# Substitutions in a minibinder against a Cohnella helix-turn-helix transcriptional regulator

Target sequence: MPATDREIDGAAECQSAIEEVLEVIGGKWSFLVIAHLKGSPVRFNELKRRIAGISTQSLAVFLRQLERSGIVRREVFPTLPVTVEYSLTEKGMDYAGLIEAIRRCGIKWRGGAQ

Starting binder: SKKKKYKKLKKELKLAKESKKDLEEQLKENEAFYKNVLKAMKKSDDKEEAKEFLEFLIEIGEDIRELIKIADQQIKDVKKEIKKVEKKLKKS

In silico complex, binder last:
């Protein structure tokens, strides 16, 4: 019985999982959005203000993408006027930690040839 | 009292109307952006990525329309309460 089928499946699943993470965090705006949601729930307009240069449409699309990926939670509250808040899920907090590690690595080695 | 409640309701109505107006502007921008992306997609060789982007814009538009429905109901409810208070103020 070839152990290679199970080993190949395990390696393929690991590579697929890594690729999924990279696809989410590889976009310029995705990592900024995740970073700014780390602390507490944020309303759309406040999040837009925190991320310089992002358009309304870009932010809306990235939030929807992150919501579909299970990273961001969107909640609608019956306040007057109605309130929409965005926050990180448990998965989203894991991604925020990964982004911070990438930042630390990048800062540590930036300009190392000097 | 009644005068203080009236002022509070008028402020709430103003905020609800401003919120609805903002949502309507967002919907218009979303629809305009959708049309521009659709036009660009028809001239592009890479249609698959643009198609996914258009699907997101449709979903976002639906979310905005739902929020507008909520705002409409809120405006309707506050107007009804204002009428009740106005009747009591007129009677006294």
């Amino acid at each position: 019985m070839p152990a290679t089928d199970r080993e190949i499946d395990g390696a393929a699943e690991c590579q697929s999982a890594i690729e999924e993470v990279l696809e989410v965090i590889g976009g310029k705006w995705s990592f900024l959005v995740i970073a700014h949601l780390k602390g507490s729930p944020v309303r759309f307009n406040e999040l837009k203000r925190r991320i310089a240069g992002i358009s309304t449409q870009s932010l809306a699309v990235f939030l929807r993408q992150l919501e579909r990926s299970g990273i961001v939670r969107r909640e609608v509250f019956p306040t007057l006027p109605v309130t929409v808040e965005y926050s990180l899920t448990e998965k989203g907090m894991d991604y925020a930690g990964l982004i911070e590690a990438i930042r630390r690595c990048g800062i540590k080695w930036r300009g190392g040839a000097q | 009292s009644k005068k203080k409640k009236y002022k509070k309701l008028k402020k709430e109505l103003k905020l609800a109307k401003e919120s609805k107006k903002d949502l309507e502007e967002q919907l218009k921008e979303n629809e305009a952006f959708y049309k521009n992306v659709l036009k660009a997609m028809k001239k592009s060789d890479d249609k698959e990525e643009a198609k996914e982007f258009l699907e997101f814009l449709i979903e976002i538009g639906e979310d905005i329309r739902e929020l507008i429905k909520i705002a409409d109901q809120q405006i309707k409810d506050v107007k009804k309460e204002i009428k009740k208070v106005e009747k009591k103020l007129k009677k006294s």

All structures and outcomes here were predicted by computer, and no binding was measured.

## Round 1

Phe56Ile + Gln74Thr, computed against the starting design, came out strongly negative for binding. Binder Phe56 had rested on the target's helical Arg64, Gln65 and Arg68, while binder Gln74 hydrogen-bonded to the backbone of target Thr79 and touched Leu80. Threonine may have been too short to reach that loop, but without a reliable pose neither substitution could be singled out.

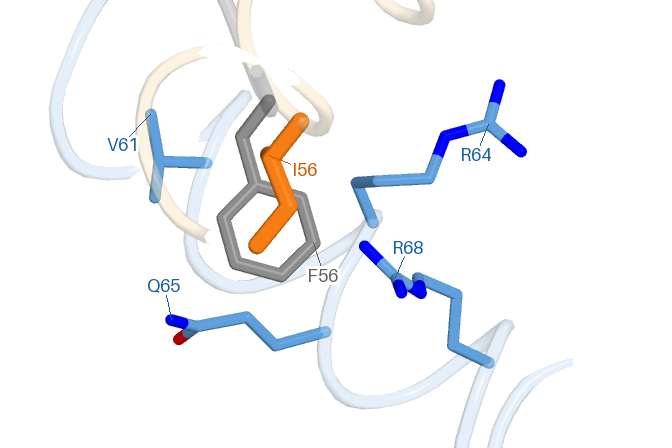
Phe56Ile beside target Val61, Arg64, Gln65 and Arg68, with the old side chain gray, the new one orange and target residues blue. These views use one predicted model apiece and draw its polar contacts as dashes; the discussion ignores those that don't recur across predictions.

## Round 2

As for Phe33Tyr, it was predicted to bind far more loosely than the current lead, still the starting design. Phe33, in the binder's first helix, had lain against target Gln57. Adding just a hydroxyl left the placement uncertain, which the contacts did not explain.

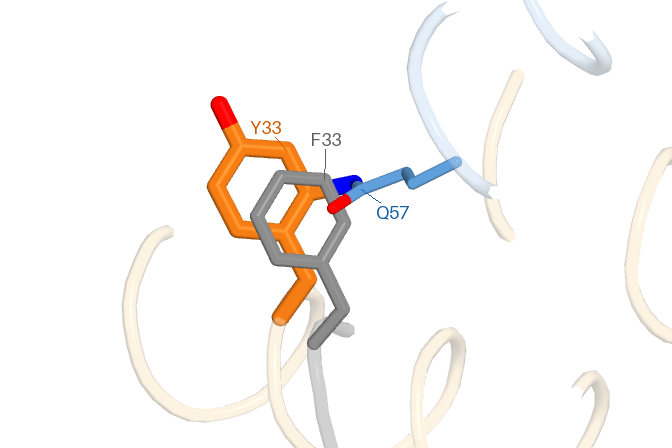
Phe33Tyr next to target Gln57.

## Round 3

Glu12Phe + Phe53Ile was modelled as probably much looser than the current lead. Binder Glu12 had touched target Leu80, and binder Phe53 had covered target Val61. Both replacements looked chemically reasonable for those greasy partners, yet no dependable complex emerged.

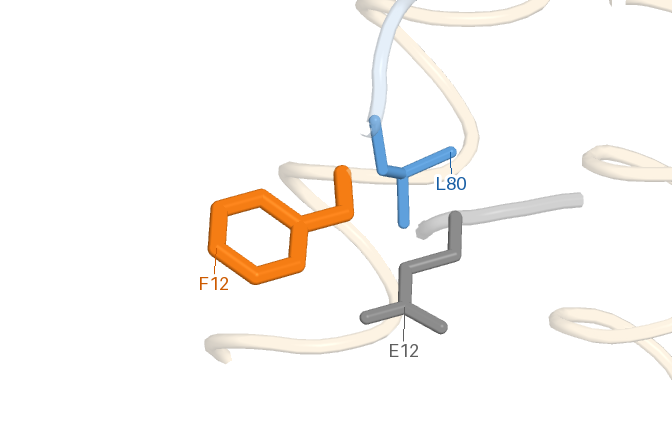
Glu12Phe near target Leu80.

## Round 4

Given Glu12Asp + Leu57Lys + Glu59Asn, the model expected diminished binding. Binder Asp12 kept the contact with target Leu80. Neutral Asn59 gave up Glu59's salt bridges to target Arg64 and Arg68, and Lys57 grazed target Gln57 and Val61, where leucine had grazed only Val61. Removing an acid and adding a base plausibly suited this arginine-rich helix poorly.

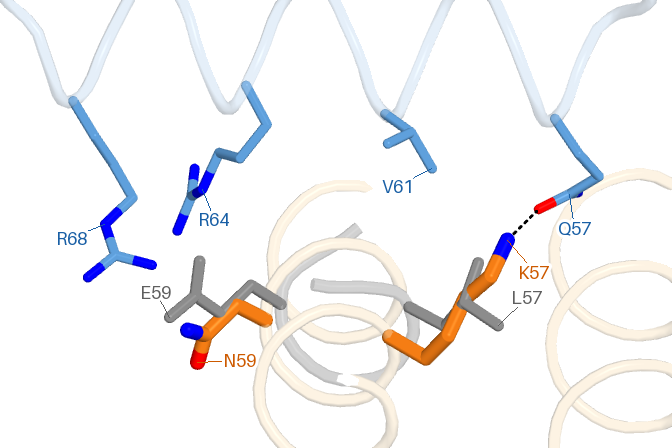
Glu59Asn and Leu57Lys with target Gln57, Val61, Arg64 and Arg68.

## Round 5

According to the prediction, Glu12Met + Leu67Ile bound worse than the current lead. Binder Met12 still met target Leu80. Leu67, in the binder's second helix, had spanned target Val76, Val82 and Val84, whereas isoleucine missed Val76. Binder Gln74 gained a hydrogen bond to the backbone of target Pro78. These small shifts offered no clear cause.

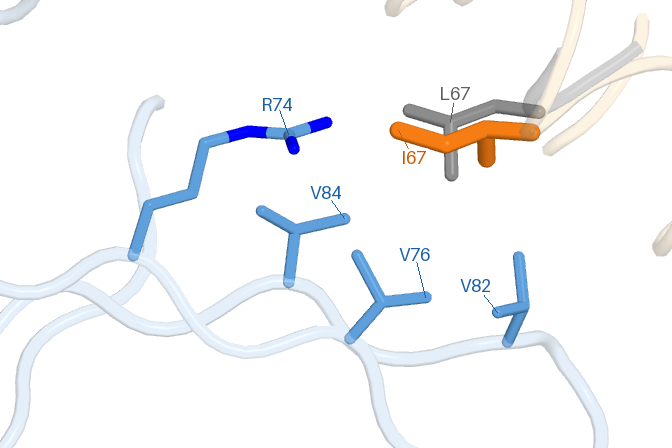
Leu67Ile among target Arg74, Val76, Val82 and Val84.

## Round 6

Glu29Phe + Asp63Glu + Leu67Val was likely a major setback in the model, and gave no trustworthy pose. Binder Glu29 had only brushed target Gln57, Leu67 had covered the target's valines, and Asp63 had paired with target Arg64 while leaning on Arg74. Glutamate preserved the charge, but its extra length may have spoiled that fit.

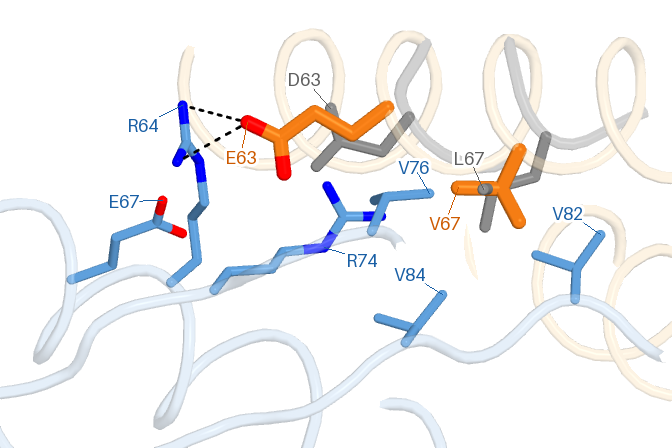
Leu67Val and Asp63Glu with target Arg64, Glu67, Arg74, Val76, Val82 and Val84.

## Round 7

Computed against the current lead, Phe53Ile + Asp63Ala was heavily negative for binding, with no settled placement. Alanine could not reproduce binder Asp63's salt bridge to target Arg64. However, binder Ile53, replacing the ring beside target Val61, had also featured in round 3, so either substitution could have been responsible.

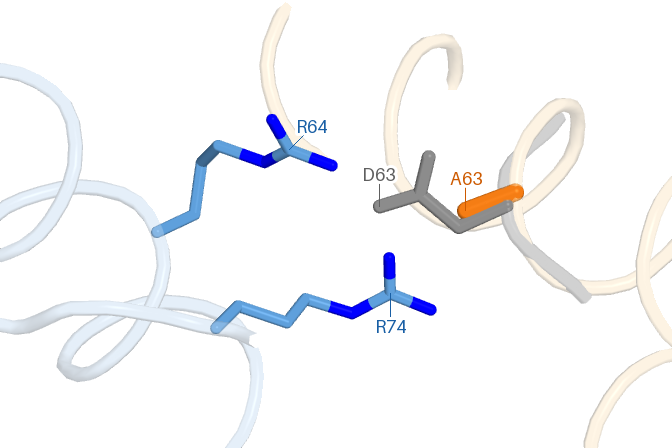
Asp63Ala laid onto the earlier design's pose, near target Arg64 and Arg74.

## Round 8

With Leu15Met + Phe33Asn, the binder was predicted to hold the target far more loosely, and could not be placed reliably. Binder Leu15 had scarcely reached target Pro81. Trading the Phe33 ring for a small amide removed much of the surface facing target Gln57, making it the likelier suspect.

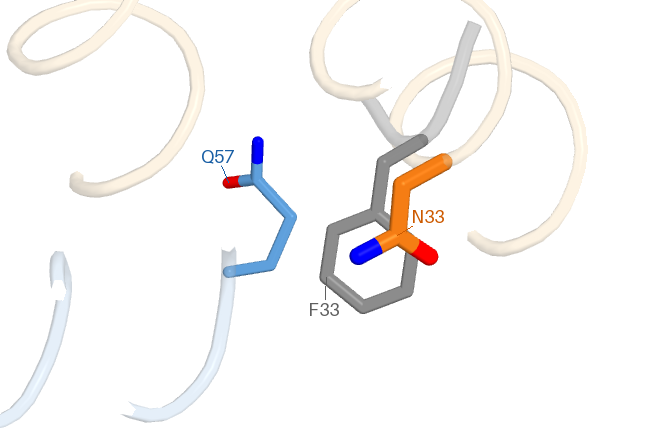
Phe33Asn beside target Gln57.

## Round 9

Phe33Leu + Phe56Tyr was flagged by the model as probably far looser than the current lead. Leucine removed the binder's ring beside target Gln57, and tyrosine added a hydroxyl to the ring against target Arg64, Gln65 and Arg68. The pose was too uncertain to separate their effects.

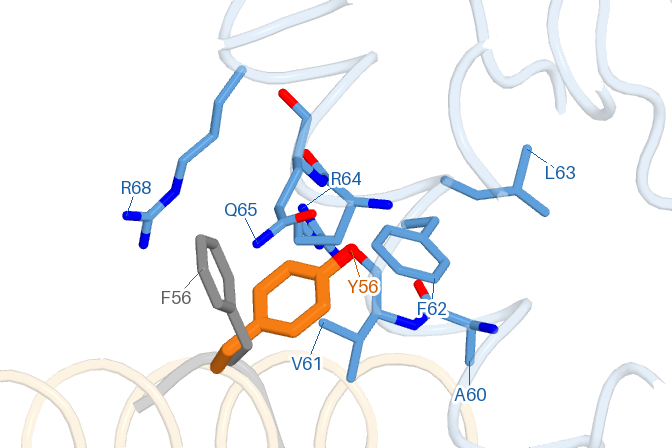
Phe56Tyr laid onto the earlier design's pose, along target residues Ala60 through Gln65 and Arg68.

## Round 10

Given Ile60Leu alone, expected binding was sharply diminished, with no credible complex. Binder Ile60 had sat against target Ala60 and Val61. Leucine is equally large and similarly greasy but branches farther from the backbone, suggesting that shape mattered at this spot.

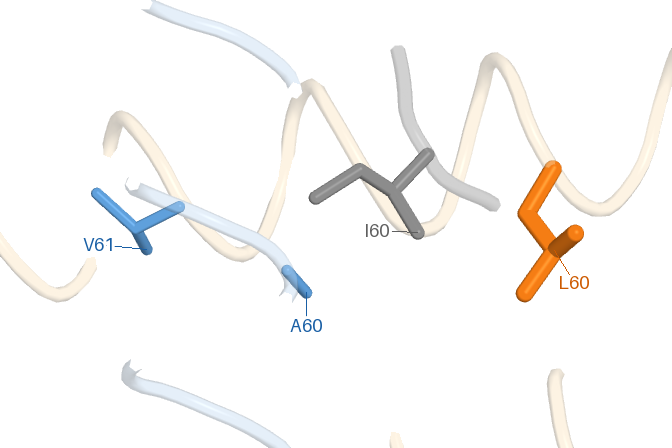
Ile60Leu facing target Ala60 and Val61.

## Round 11

According to the prediction, Leu15Ala + Phe56Tyr bound about as well as the current lead, which stayed in place. Binder Ala15 skimmed target Pro81 as leucine had. Tyr56 kept phenylalanine's partners and added target Val61. Its tolerance here pointed toward Phe33Leu as the trouble in round 9.

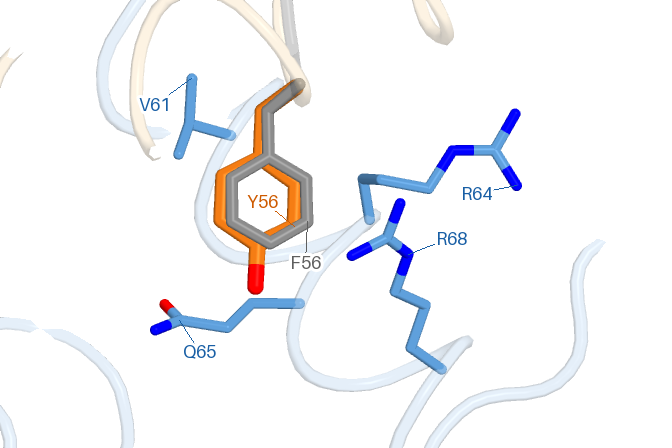
Phe56Tyr against target Val61, Arg64, Gln65 and Arg68.

## Round 12

Phe33Tyr + Phe56Ile was likely an improvement by the model's estimate, and became the current lead. Binder Tyr33 stayed on target Gln57. Ile56 retained target Arg64, Gln65 and Arg68 and added Val61, while binder Ile60 picked up Arg64. The smaller side chain at 56 perhaps let the helices settle together. Tyr33 alone and Ile56 with Thr74 had both fared badly, so the benefit apparently depended on the combination.

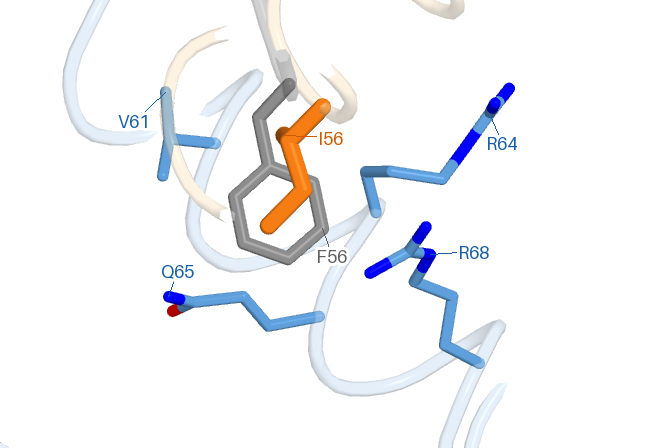
Phe56Ile with target Val61, Arg64, Gln65 and Arg68.

## Round 13

Computed against the new lead, Glu12Asp + Ala16Thr + Phe53Leu was positive for binding and was carried forward. Binder Asp12 still touched target Leu80, Thr16 remained at the fringe of target Leu80 and Pro81, and Leu53 preserved the contact with target Val61. Binder Leu15 now rested on Pro81. A snugger fit at that loop may have helped, though no single substitution could take the credit.

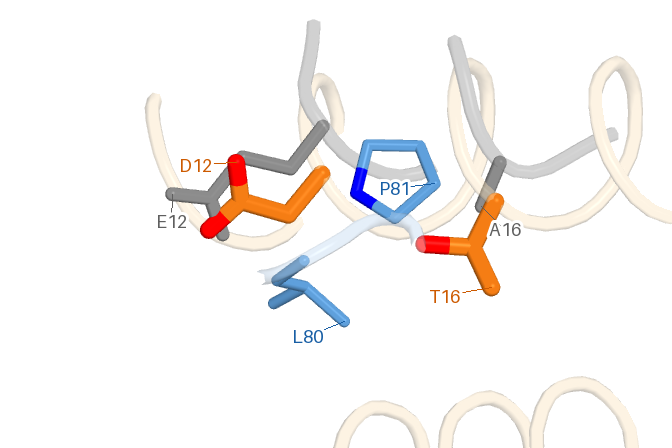
Glu12Asp and Ala16Thr by target Leu80 and Pro81.

## Round 14

As for Tyr33Met + Glu59Asp + Ile60Val, predicted binding roughly matched the current lead, which was retained. Binder Met33 largely lost target Gln57 and Val60 lost target Val61, while Asp59 kept both arginine salt bridges. Binder Gln26 reached target Thr56, and both it and binder Asn30 hydrogen-bonded to target Gln57, possibly offsetting the lost packing.

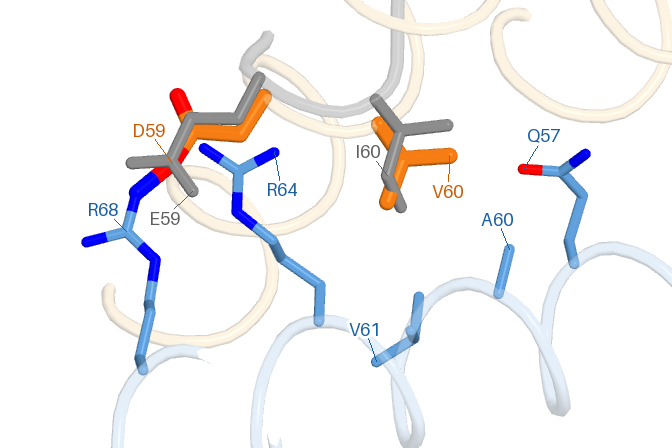
Ile60Val and Glu59Asp with target Gln57, Ala60, Val61, Arg64 and Arg68.

## Round 15

Tyr33Leu + Gln74Phe was modelled as probably much looser than the current lead, without a convincing pose. Phenylalanine could not supply binder Gln74's hydrogen bond to the target loop's backbone, and leucine again displaced the ring beside target Gln57. Either could have hurt.

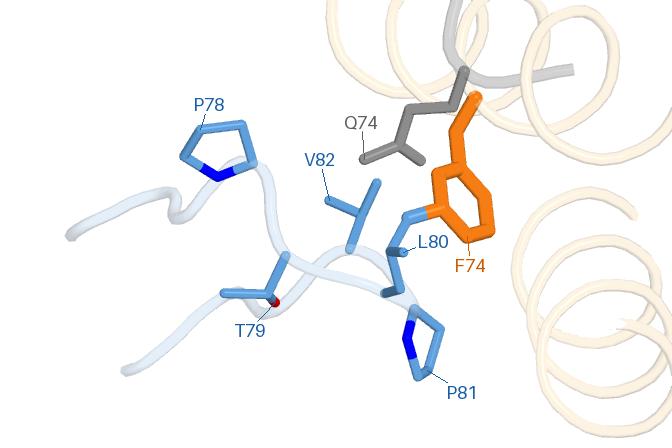
Gln74Phe at the target loop from Pro78 to Val82.

## Round 16

Given Leu57Ala, the model expected improved binding, and this became the current lead. Binder Leu57 had only grazed target Val61; alanine made no lasting target contact, and binder Leu53 also left Val61. In exchange, binder Gln26 settled on target Thr56 and binder Asn30 hydrogen-bonded to target Gln57. Removing bulk presumably let the first helix seat better.

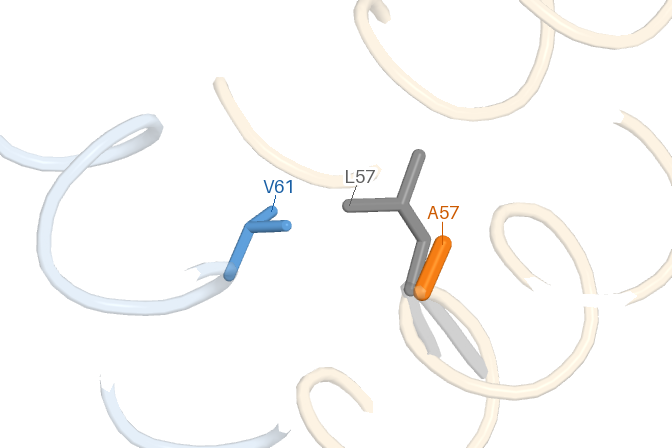
Leu57Ala near target Val61.

## Round 17

According to the prediction, Glu59Asp + Leu67Val bound much like the current lead and was not kept. Binder Asp59 touched target Arg64 but, unlike in round 14, lost the salt bridges, and Val67 missed target Val76. Binder Ser19 left target Pro81, and binder Asp63 approached the like-charged target Glu67. Possible compensation came from binder Asp22 hydrogen-bonding to target Asn45 and binder Gln26 meeting target Phe44.

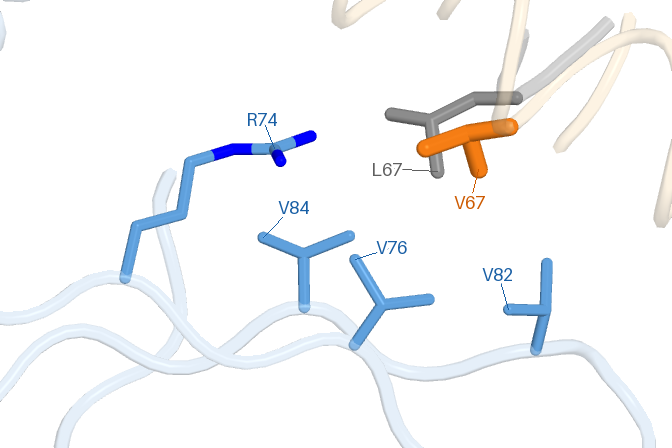
Leu67Val opposite target Arg74, Val76, Val82 and Val84.

## Round 18

Leu67Val alone was likely a wash in the model, leaving the current lead unchanged. Binder Val67 again held target Val82 and Val84 without Val76. The Asp22 hydrogen bond and the unfavorable Asp63 approach both recurred, and binder Glu52 formed a salt bridge with target Arg68. Val76 thus seemed dispensable here, so losing it was an incomplete explanation for round 5.

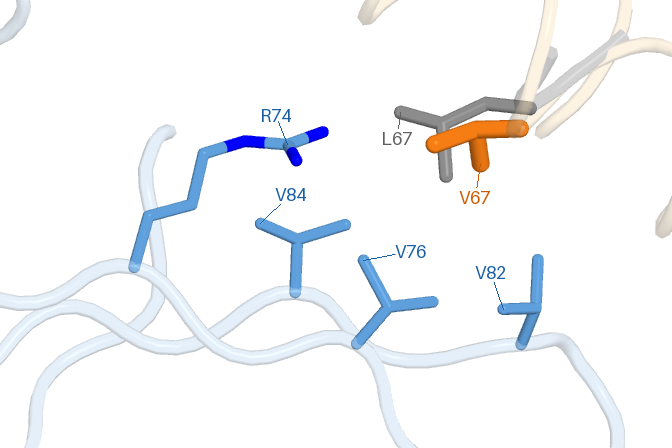
Leu67Val with target Arg74, Val76, Val82 and Val84.

## The best design and what the predictions favor

The round 16 design finished on top, with a confidently modelled interface and far better predicted binding than the start. It carried Glu12Asp + Ala16Thr + Phe33Tyr + Phe53Leu + Phe56Ile + Leu57Ala.

Final binder: SKKKKYKKLKKDLKLTKESKKDLEEQLKENEAYYKNVLKAMKKSDDKEEAKELLEIAIEIGEDIRELIKIADQQIKDVKKEIKKVEKKLKKS

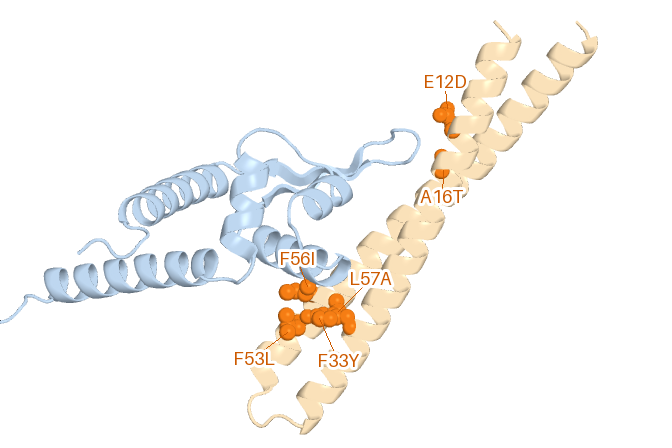
The final complex, with the target pale blue, the binder pale orange and side chains differing from the start as orange spheres.

Along the target's Ala60 to Arg68 helix, the predictions favored hydrophobic packing flanked by acids. That meant binder Ile56, paired with Tyr33, and a beta-branched residue at 60, with Glu55, Glu59 and Asp63 facing target Arg64 and Arg68. Near target Thr56 and Gln57, they favored binder Gln26, Asn30 and a ring at 33, although methionine passed in one combination. A small residue at binder 57 appeared to make room for these contacts.

The target's Val76, Val82 and Val84 patch suited aliphatic side chains: leucine or valine at binder 67, with Ile70 alongside. The adjoining loop took hydrogen bonds to its backbone from binder Gln74, while binder Asp12, Leu15, Ser19 and Val78 covered target Leu80 and Pro81.

The clearest things to avoid were leucine at binder 60 and Tyr33 alone in the starting design. Replacing Asp63 or Gln74, or using Leu33, Asn33 or Ile53, also accompanied large predicted losses, though always alongside other substitutions.